# A nanobody against a Streptomycetaceae zinc finger protein

Our target was a zinc finger protein from Streptomycetaceae, or possibly one domain of it: MLHKMHAEYGDQGRSGPVARWHMVQDEKHVGLCGRDLPEDAATLDSTEWGRTEEPCCRQCGVVWFQSVPFLADEHDRSSYLNK

Our binder was a nanobody, which began with this sequence: EVQLVESGGRLVRTGGSLRLSCAASGFTLRVIEYGWFRQAPGKEREVVAAIEASDGDTWHADFVKGRFTISRDNAKNTVYLQMNSLKPEDTAVYYCAAVVVVRRGSVKVYWGQGTQVTVSS

Structure prediction before any mutation:
Amino acid sequence: MLHKMHAEYGDQGRSGPVARWHMVQDEKHVGLCGRDLPEDAATLDSTEWGRTEEPCCRQCGVVWFQSVPFLADEHDRSSYLNK
Amino acid sequence: EVQLVESGGRLVRTGGSLRLSCAASGFTLRVIEYGWFRQAPGKEREVVAAIEASDGDTWHADFVKGRFTISRDNAKNTVYLQMNSLKPEDTAVYYCAAVVVVRRGSVKVYWGQGTQVTVSS
């Protein structure tokens, strides 16, 4: 799909727990909120949004939500063709 | 199947208040987010407010902050938009939307039919 979740870590980096999940488009390493994320950050399928024990970035969620209607109509060709 | 039905849009005067409702039904699939969008003539549809289905965390666009409040009544499966201090520039068709997981790695956005809000001077 066009989006995946990427981990933000605290001061301990990857040795510590995931501090927050961010939504990331394509193969980028920057959250939809604009935050840079490690190239080797843990990832999750975008459909895990809201199900993790760790918090999800609210700004990422908002940007994702406001962009999904345009992506479904203009950028996600499989979704468009299935209409 | 998921259905969203908006209601409550009408003509109101500047400074007035209005509450929109979005009745959601047919939930066999997980909803990630509910929200309200609006579209004025000649403009693109824009997000007004959103509420996470999992924890009820809300967000409001800056142009409505302090005036509009999204909320959800889980018992009634209804999402609300309380609109206060209405201005003529709030005139638009308001759409309820839900982002629903339809399979692993895939979401679909369901839209209501829209409800017209008109704010007169």

The site was largely helical. On the target, Trp64, Phe65, Val68 and Pro69 formed a hydrophobic patch, Arg58 offered a positive charge, and the stretch from Asp45 to Arg51 offered hydrogen bonds. The nanobody met this surface with its framework and all three binding loops, CDR1, CDR2 and CDR3.

Every structure and every effect on binding here came from computer prediction, and none was measured. Residues were numbered sequentially along each chain, without an antibody numbering scheme. Each mutant was made from the best design so far, which I'll call the baseline, and compared with it.

## The loops around target Thr47

Let's begin with Arg103→Phe in the binder's CDR3. Predicted binding was weaker. The arginine had only grazed target Thr47, and the mutant could not be placed reliably on the target, so the contacts left this loss unexplained.

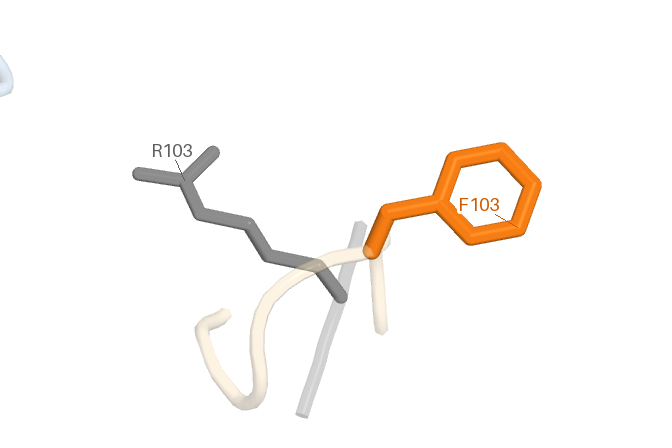
Arg103→Phe laid onto the baseline pose, with the old side chain gray and the new one orange; target residues, blue in these close-ups, were too distant to draw. Only one of the repeated predictions is pictured each time, with dashes for its possible hydrogen bonds; some don't hold up in repeat predictions, and the text doesn't count them.

Pairing Arg30→Asp in CDR1 with Ala50→Gln in CDR2 weakened the modelled interaction. Arg30 had hydrogen-bonded to the backbone of target Thr47 and Trp49 and rested against target Arg51, despite their like charges. Ala50 had sat against target Phe65. The mutant's pose was uncertain, and either aspartate's short reach or glutamine's bulk might have been responsible.

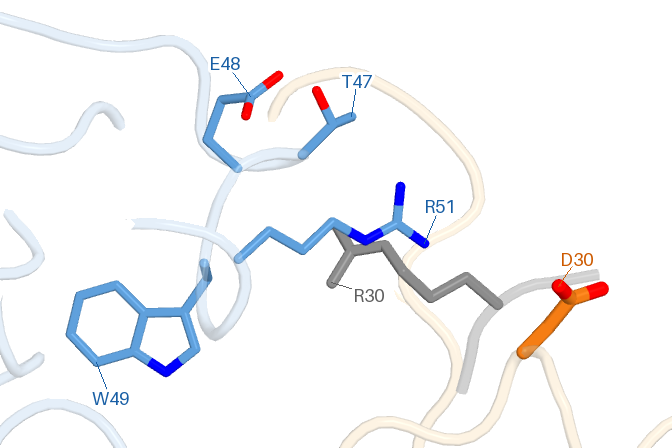
Arg30→Asp beside target Thr47, Glu48, Trp49 and Arg51.

With Ser106→Phe in CDR3, predicted binding was about the same, and the baseline stayed. Both side chains only brushed target Thr47, so the ring apparently found little to bury itself against.

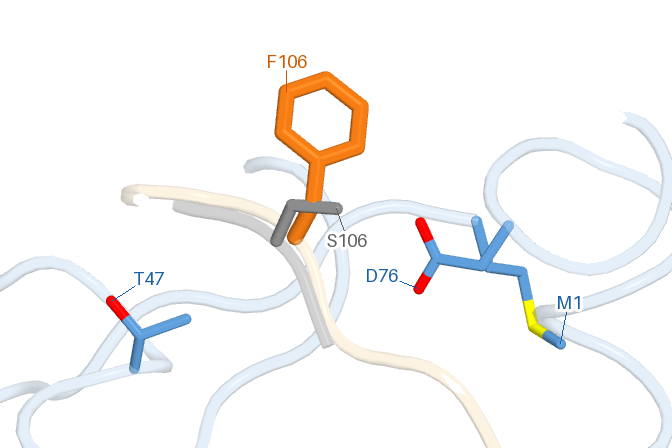
Ser106→Phe with target Met1, Thr47 and Asp76.

Nearby, Arg104→Leu gave weaker predicted binding. The arginine had lightly touched target Asp45 and Thr47, and the mutant had no dependable pose. Perhaps the positive charge had helped by attracting Asp45, which would not require close packing.

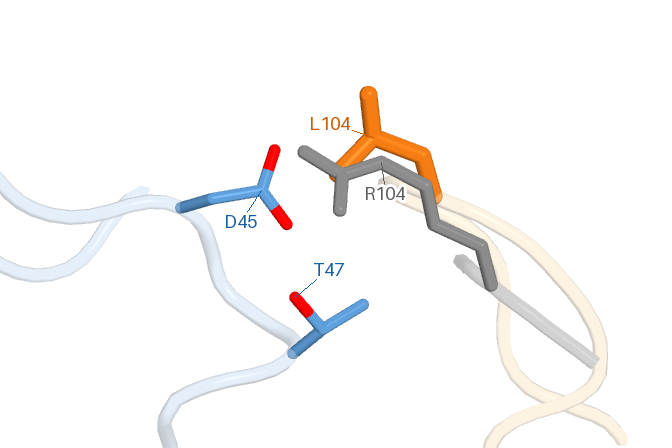
Arg104→Leu near target Asp45 and Thr47.

When Arg30→Gln came together with Arg104→Tyr, the modelled interaction got weaker. This removed both the arginine that bonded to the target backbone and the one near target Asp45. The new contacts could not be read with confidence, nor the two effects separated.

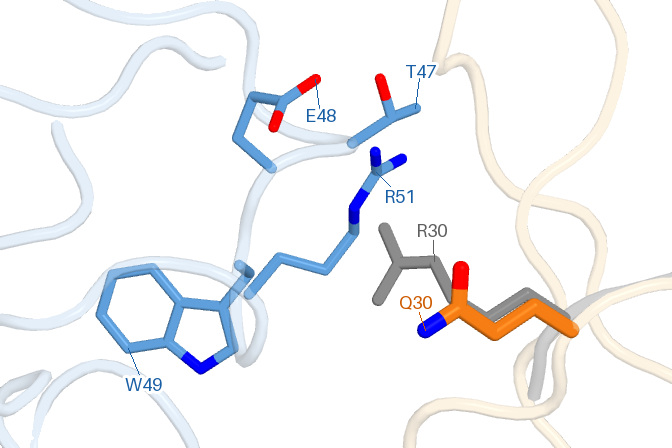
Arg30→Gln laid onto the baseline pose, with target Thr47, Glu48, Trp49 and Arg51.

What about Arg30→Gly alone? Predicted binding was weaker, with no settled pose. This tied a loss to position 30 itself, plausibly because glycine had no side chain to reach the backbone of target Thr47 and Trp49.

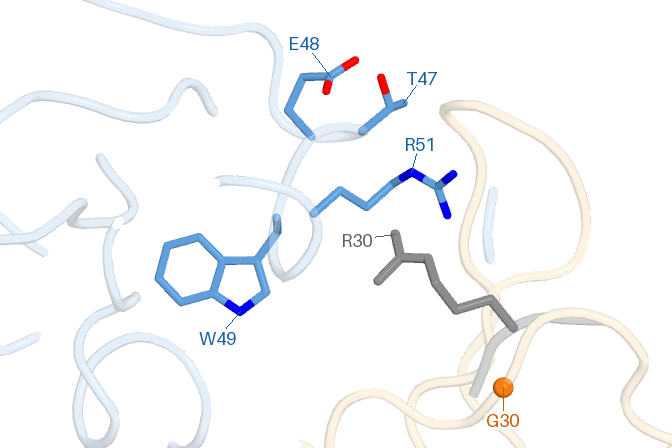
Arg30→Gly beside target Thr47, Glu48, Trp49 and Arg51.

## Around target Arg58 and Gly50

Over in CDR2, Asp57→Glu left the modelled interaction essentially unchanged, and it was not carried forward. The pose shifted, and the longer acid lost the salt bridge to target Arg58 while keeping its packing and backbone hydrogen bond there. That particular salt bridge seemed dispensable in this setting.

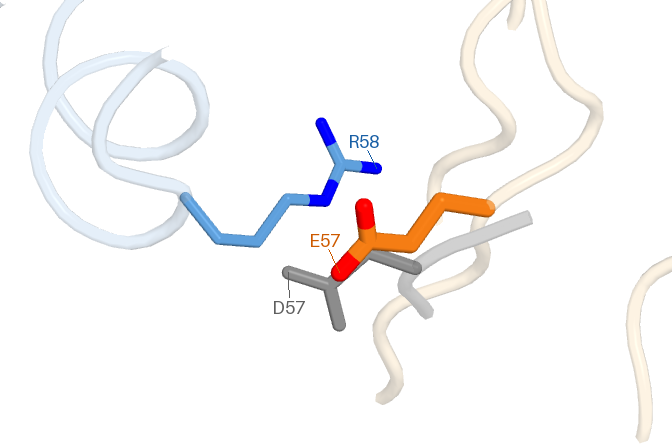
Asp57→Glu beside target Arg58.

The next mutant combined Ser54→Gln in CDR2 with Val101→Leu in CDR3, and its predicted binding was weaker. Ser54 had lain against target Gly50, and Val101 against target Thr47. Both replacements were larger, so crowding was possible at either spot, though there was no trustworthy pose to check.

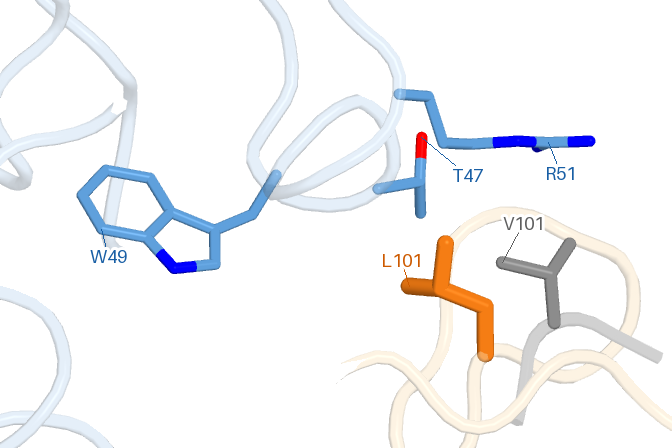
Val101→Leu with target Thr47, Trp49 and Arg51.

## The patch around target Phe65

In CDR1, Gly35→Ile made the modelled interaction weaker. Glycine had been at the very edge of contact with target Phe65. The mutant could not be positioned with confidence, and a branched side chain may simply have had too little room.

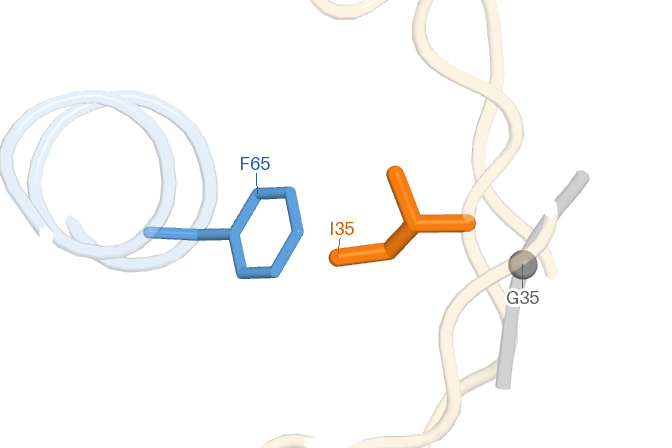
Gly35→Ile beside target Phe65.

In CDR3, Val99→Leu made predicted binding much stronger, and this mutant became the baseline. Valine had packed against target Phe65 alone, whereas leucine reached Trp64, Phe65 and Val68. As the pose shifted, binder Ala97 and Val109 also met Phe65, although binder Val47 left it and Ser54 left target Gly50. One extra carbon apparently let the loop cover the hydrophobic patch more completely.

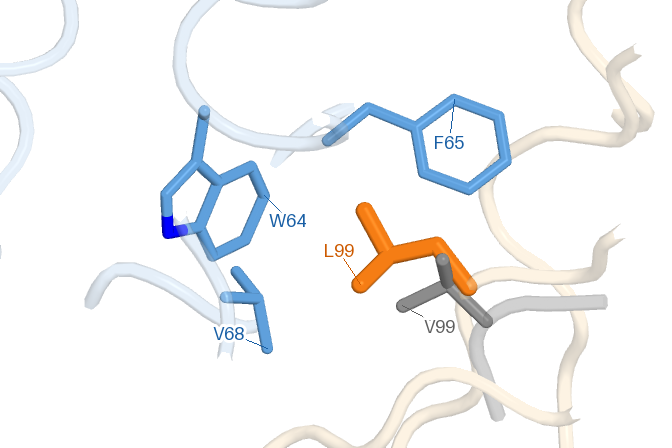
Val99→Leu with target Trp64, Phe65 and Val68.

## The charged residues around the patch

With Leu99 in place, Asp57→Tyr weakened predicted binding. Tyrosine leaned on target Arg58 but made neither the salt bridge nor the backbone hydrogen bond. In the shifted pose, binder Asp55 gained a salt bridge to Arg58, Glu33 lost its own, and Val109 left target Phe65. Since glutamate at 57 had given up the salt bridge harmlessly, the missing hydrogen bond or the wider rearrangement seemed the likelier cause.

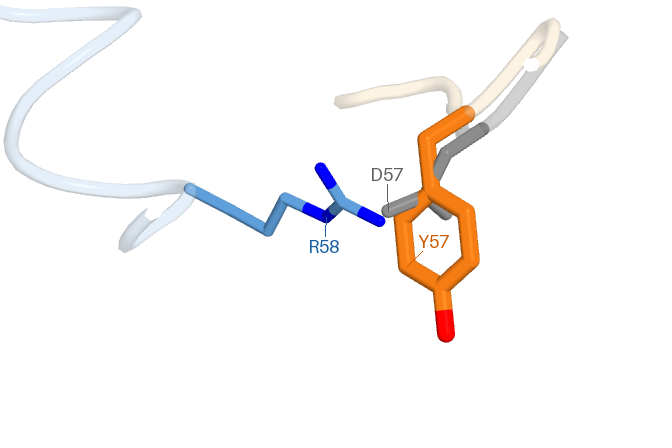
Asp57→Tyr beside target Arg58.

Two CDR3 mutations, Arg104→Asn and Lys108→Trp, together gave a weaker modelled interaction. Asparagine held no consistent contact, and tryptophan merely traded a glancing touch on target Val68 for one on Asp76. The pose moved, and binder Gly105 lost its backbone hydrogen bond to target Asp45. That fitted the idea that Arg104 helped hold the loop there.

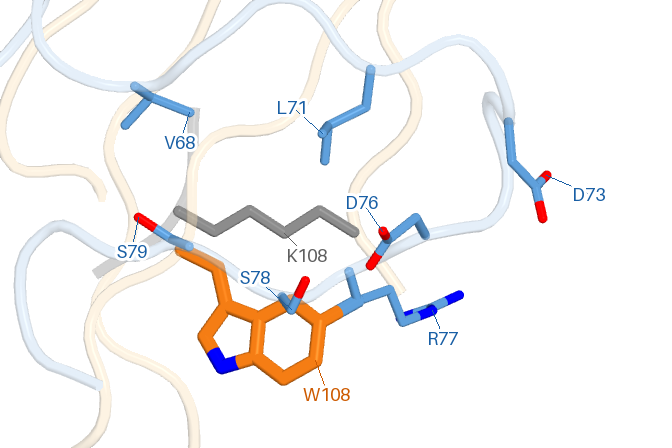
Lys108→Trp among target residues including Val68, Asp76 and Ser79.

Then came Glu33→Ser in CDR1 with Ala98→Pro in CDR3, and predicted binding was far weaker. Serine still met target Phe65, but the pose shifted and binder positions 33 and 52 both lost their salt bridges to target Arg58. Proline lost alanine's faint contact with Phe65 and might also have distorted the backbone, so either mutation could have contributed.

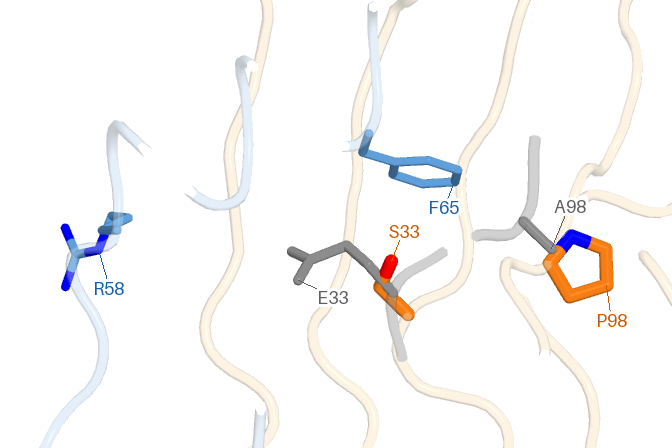
Glu33→Ser and Ala98→Pro with target Arg58 and Phe65.

For Arg30→Met with Glu33→Asp, the modelled interaction got much weaker. In an altered pose, methionine stayed against target Arg51 but lacked arginine's hydrogen bonds to the target backbone. Aspartate kept the charge and the contact with target Phe65, yet lost the salt bridge to Arg58, presumably for being one carbon shorter. Both losses may have mattered.

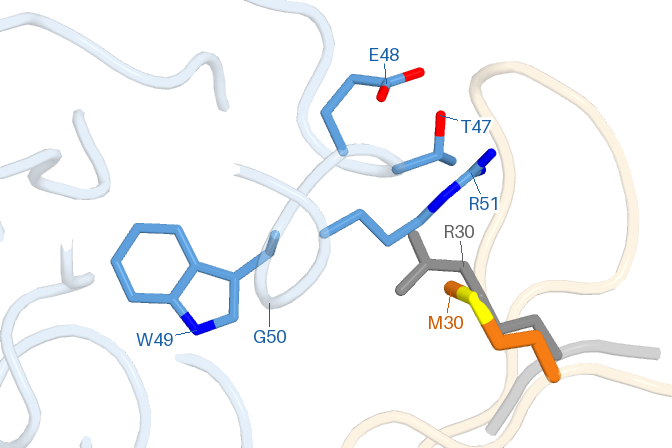
Arg30→Met beside the target stretch from Thr47 to Arg51.

## Between target Trp49 and Arg58

Back in CDR2, Glu52→Leu strengthened predicted binding and joined the baseline. Leucine gave up a salt bridge to target Arg58 but still packed against it. Elsewhere, binder Ile32 met target Trp49, Ser54 hydrogen-bonded to the backbone of target Gly50, and Trp59 bonded to target Gln59, while Ala50 left target Phe65. With other binder acids near Arg58, this charge may have been worth less than the improved fit around it.

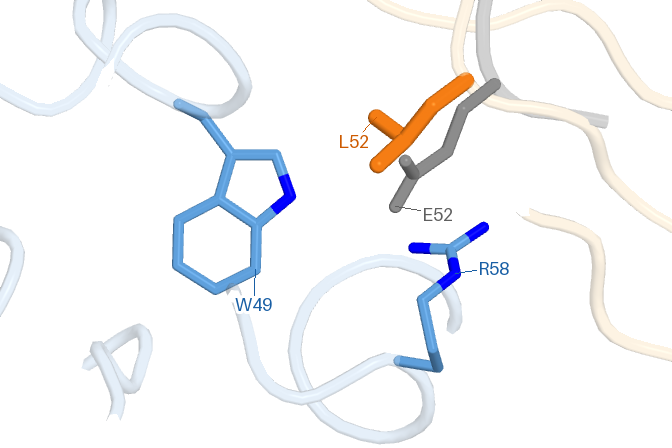
Glu52→Leu with target Trp49 and Arg58.

From there, Glu33→Tyr with Leu52→Arg made the modelled interaction stronger, and both were carried forward. Tyrosine surrendered the salt bridge to target Arg58, but hydrogen-bonded to Trp49 and packed against Trp49, Gly61 and Phe65. Arg52 left Arg58 and only skimmed target Trp49, Gly50 and Cys56. Binder Thr58 gained a backbone hydrogen bond to target Arg58, and binder Ala50 returned to Phe65. The contacts suggested a role for tyrosine, but the gain belonged to the pair.

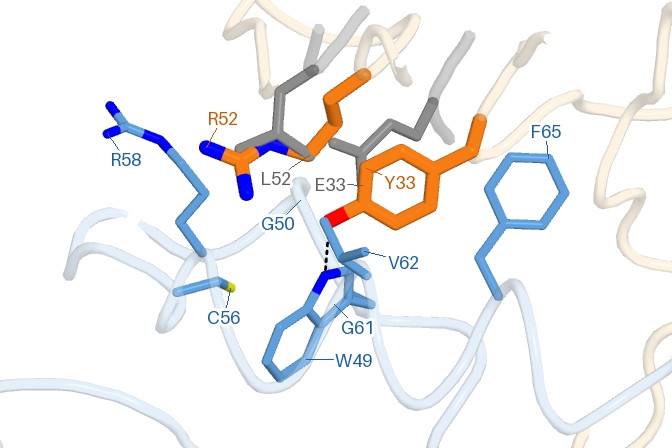
Glu33→Tyr and Leu52→Arg among target residues including Trp49, Arg58, Gly61 and Phe65.

On that baseline, Tyr33→Val left predicted binding far weaker. Valine retained target Phe65 but lost Trp49 and Gly61, and binder Lys108 came away from target Ser79. Like serine and aspartate, valine seemed too short to reach a second partner, as glutamate and tyrosine each had.

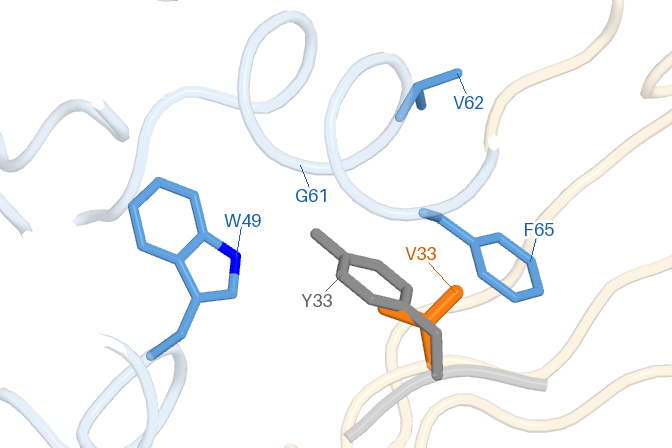
Tyr33→Val with target Trp49, Gly61, Val62 and Phe65.

## The rim and the centre

At the rim, Ser106→Leu made no real difference to predicted binding and was not kept. Leucine brushed target Glu74 as well as Thr47, while binder Lys108 lost its contact with target Ser79. As with phenylalanine, added hydrophobic bulk here found no firm partner.

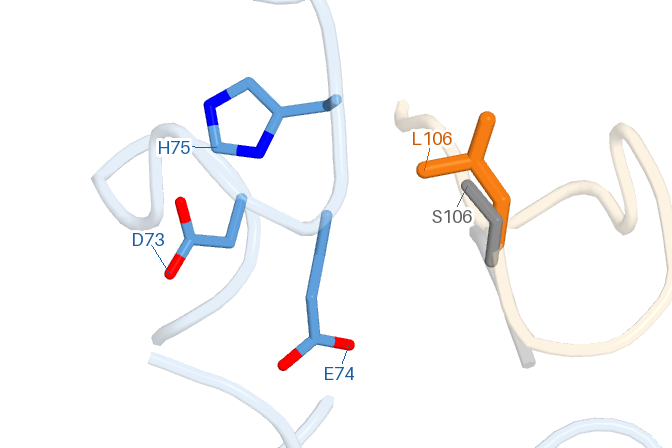
Ser106→Leu near target Asp73, Glu74 and His75.

At the centre, Ala50→Lys with Ala98→Ser made the modelled interaction much weaker. Serine, like alanine, hardly met target Phe65. Lysine added target Gly61 and Val62 to its contact with Phe65, but binder Ile32 and Ser54 lost their packing on target Trp49 and Gly50, and binder Thr58 lost its hydrogen bond. The long, charged side chain may have wedged the surfaces apart, although it was never tested alone.

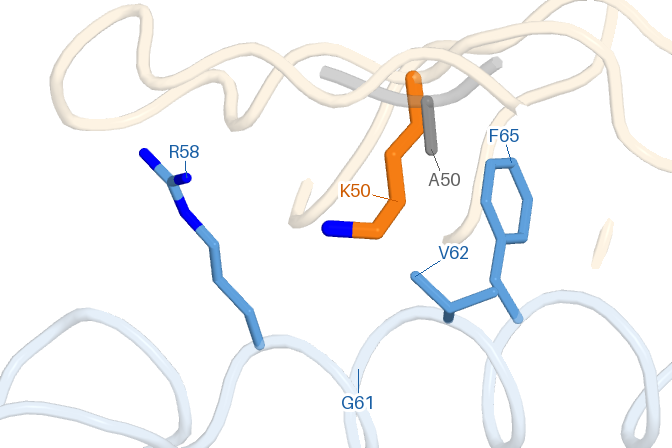
Ala50→Lys with target Arg58, Gly61, Val62 and Phe65.

## The interface as a whole

The best design carried Glu33→Tyr, Glu52→Arg and Val99→Leu, with a confidently modelled interface and far stronger predicted binding than the start. Here is its sequence: EVQLVESGGRLVRTGGSLRLSCAASGFTLRVIYYGWFRQAPGKEREVVAAIRASDGDTWHADFVKGRFTISRDNAKNTVYLQMNSLKPEDTAVYYCAALVVVRRGSVKVYWGQGTQVTVSS

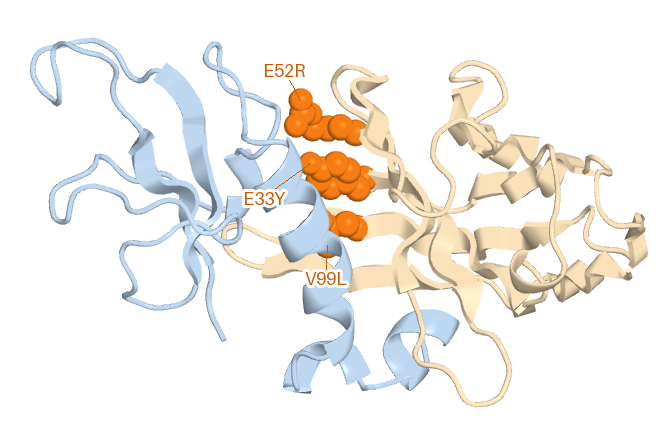
The whole final complex, with the target pale blue, the binder pale orange and the side chains that differed from the start as orange spheres.

So what did this target want from a binder? The predictions favored close hydrophobic cover of target Trp64, Phe65 and Val68, with leucine at binder position 99 surrounded by Ile32, Phe37, Val107 and Val109. At 33 they favored a side chain with reach, and tyrosine spanned target Trp49 and Phe65. At 30 they favored arginine, which could donate hydrogen bonds to the target backbone. Aspartate or glutamate suited 57, beside target Arg58, whereas 52 did not need an acid.

The predictions argued against short side chains at 33, bulk at 35, tyrosine at 57 and the replacements tried for Arg103 and Arg104. Paired mutations also suggested keeping 50 small. Hydrophobic bulk at 106 brought no predicted gain, and a larger side chain seemed to pay only where the target offered both room and a surface to meet it.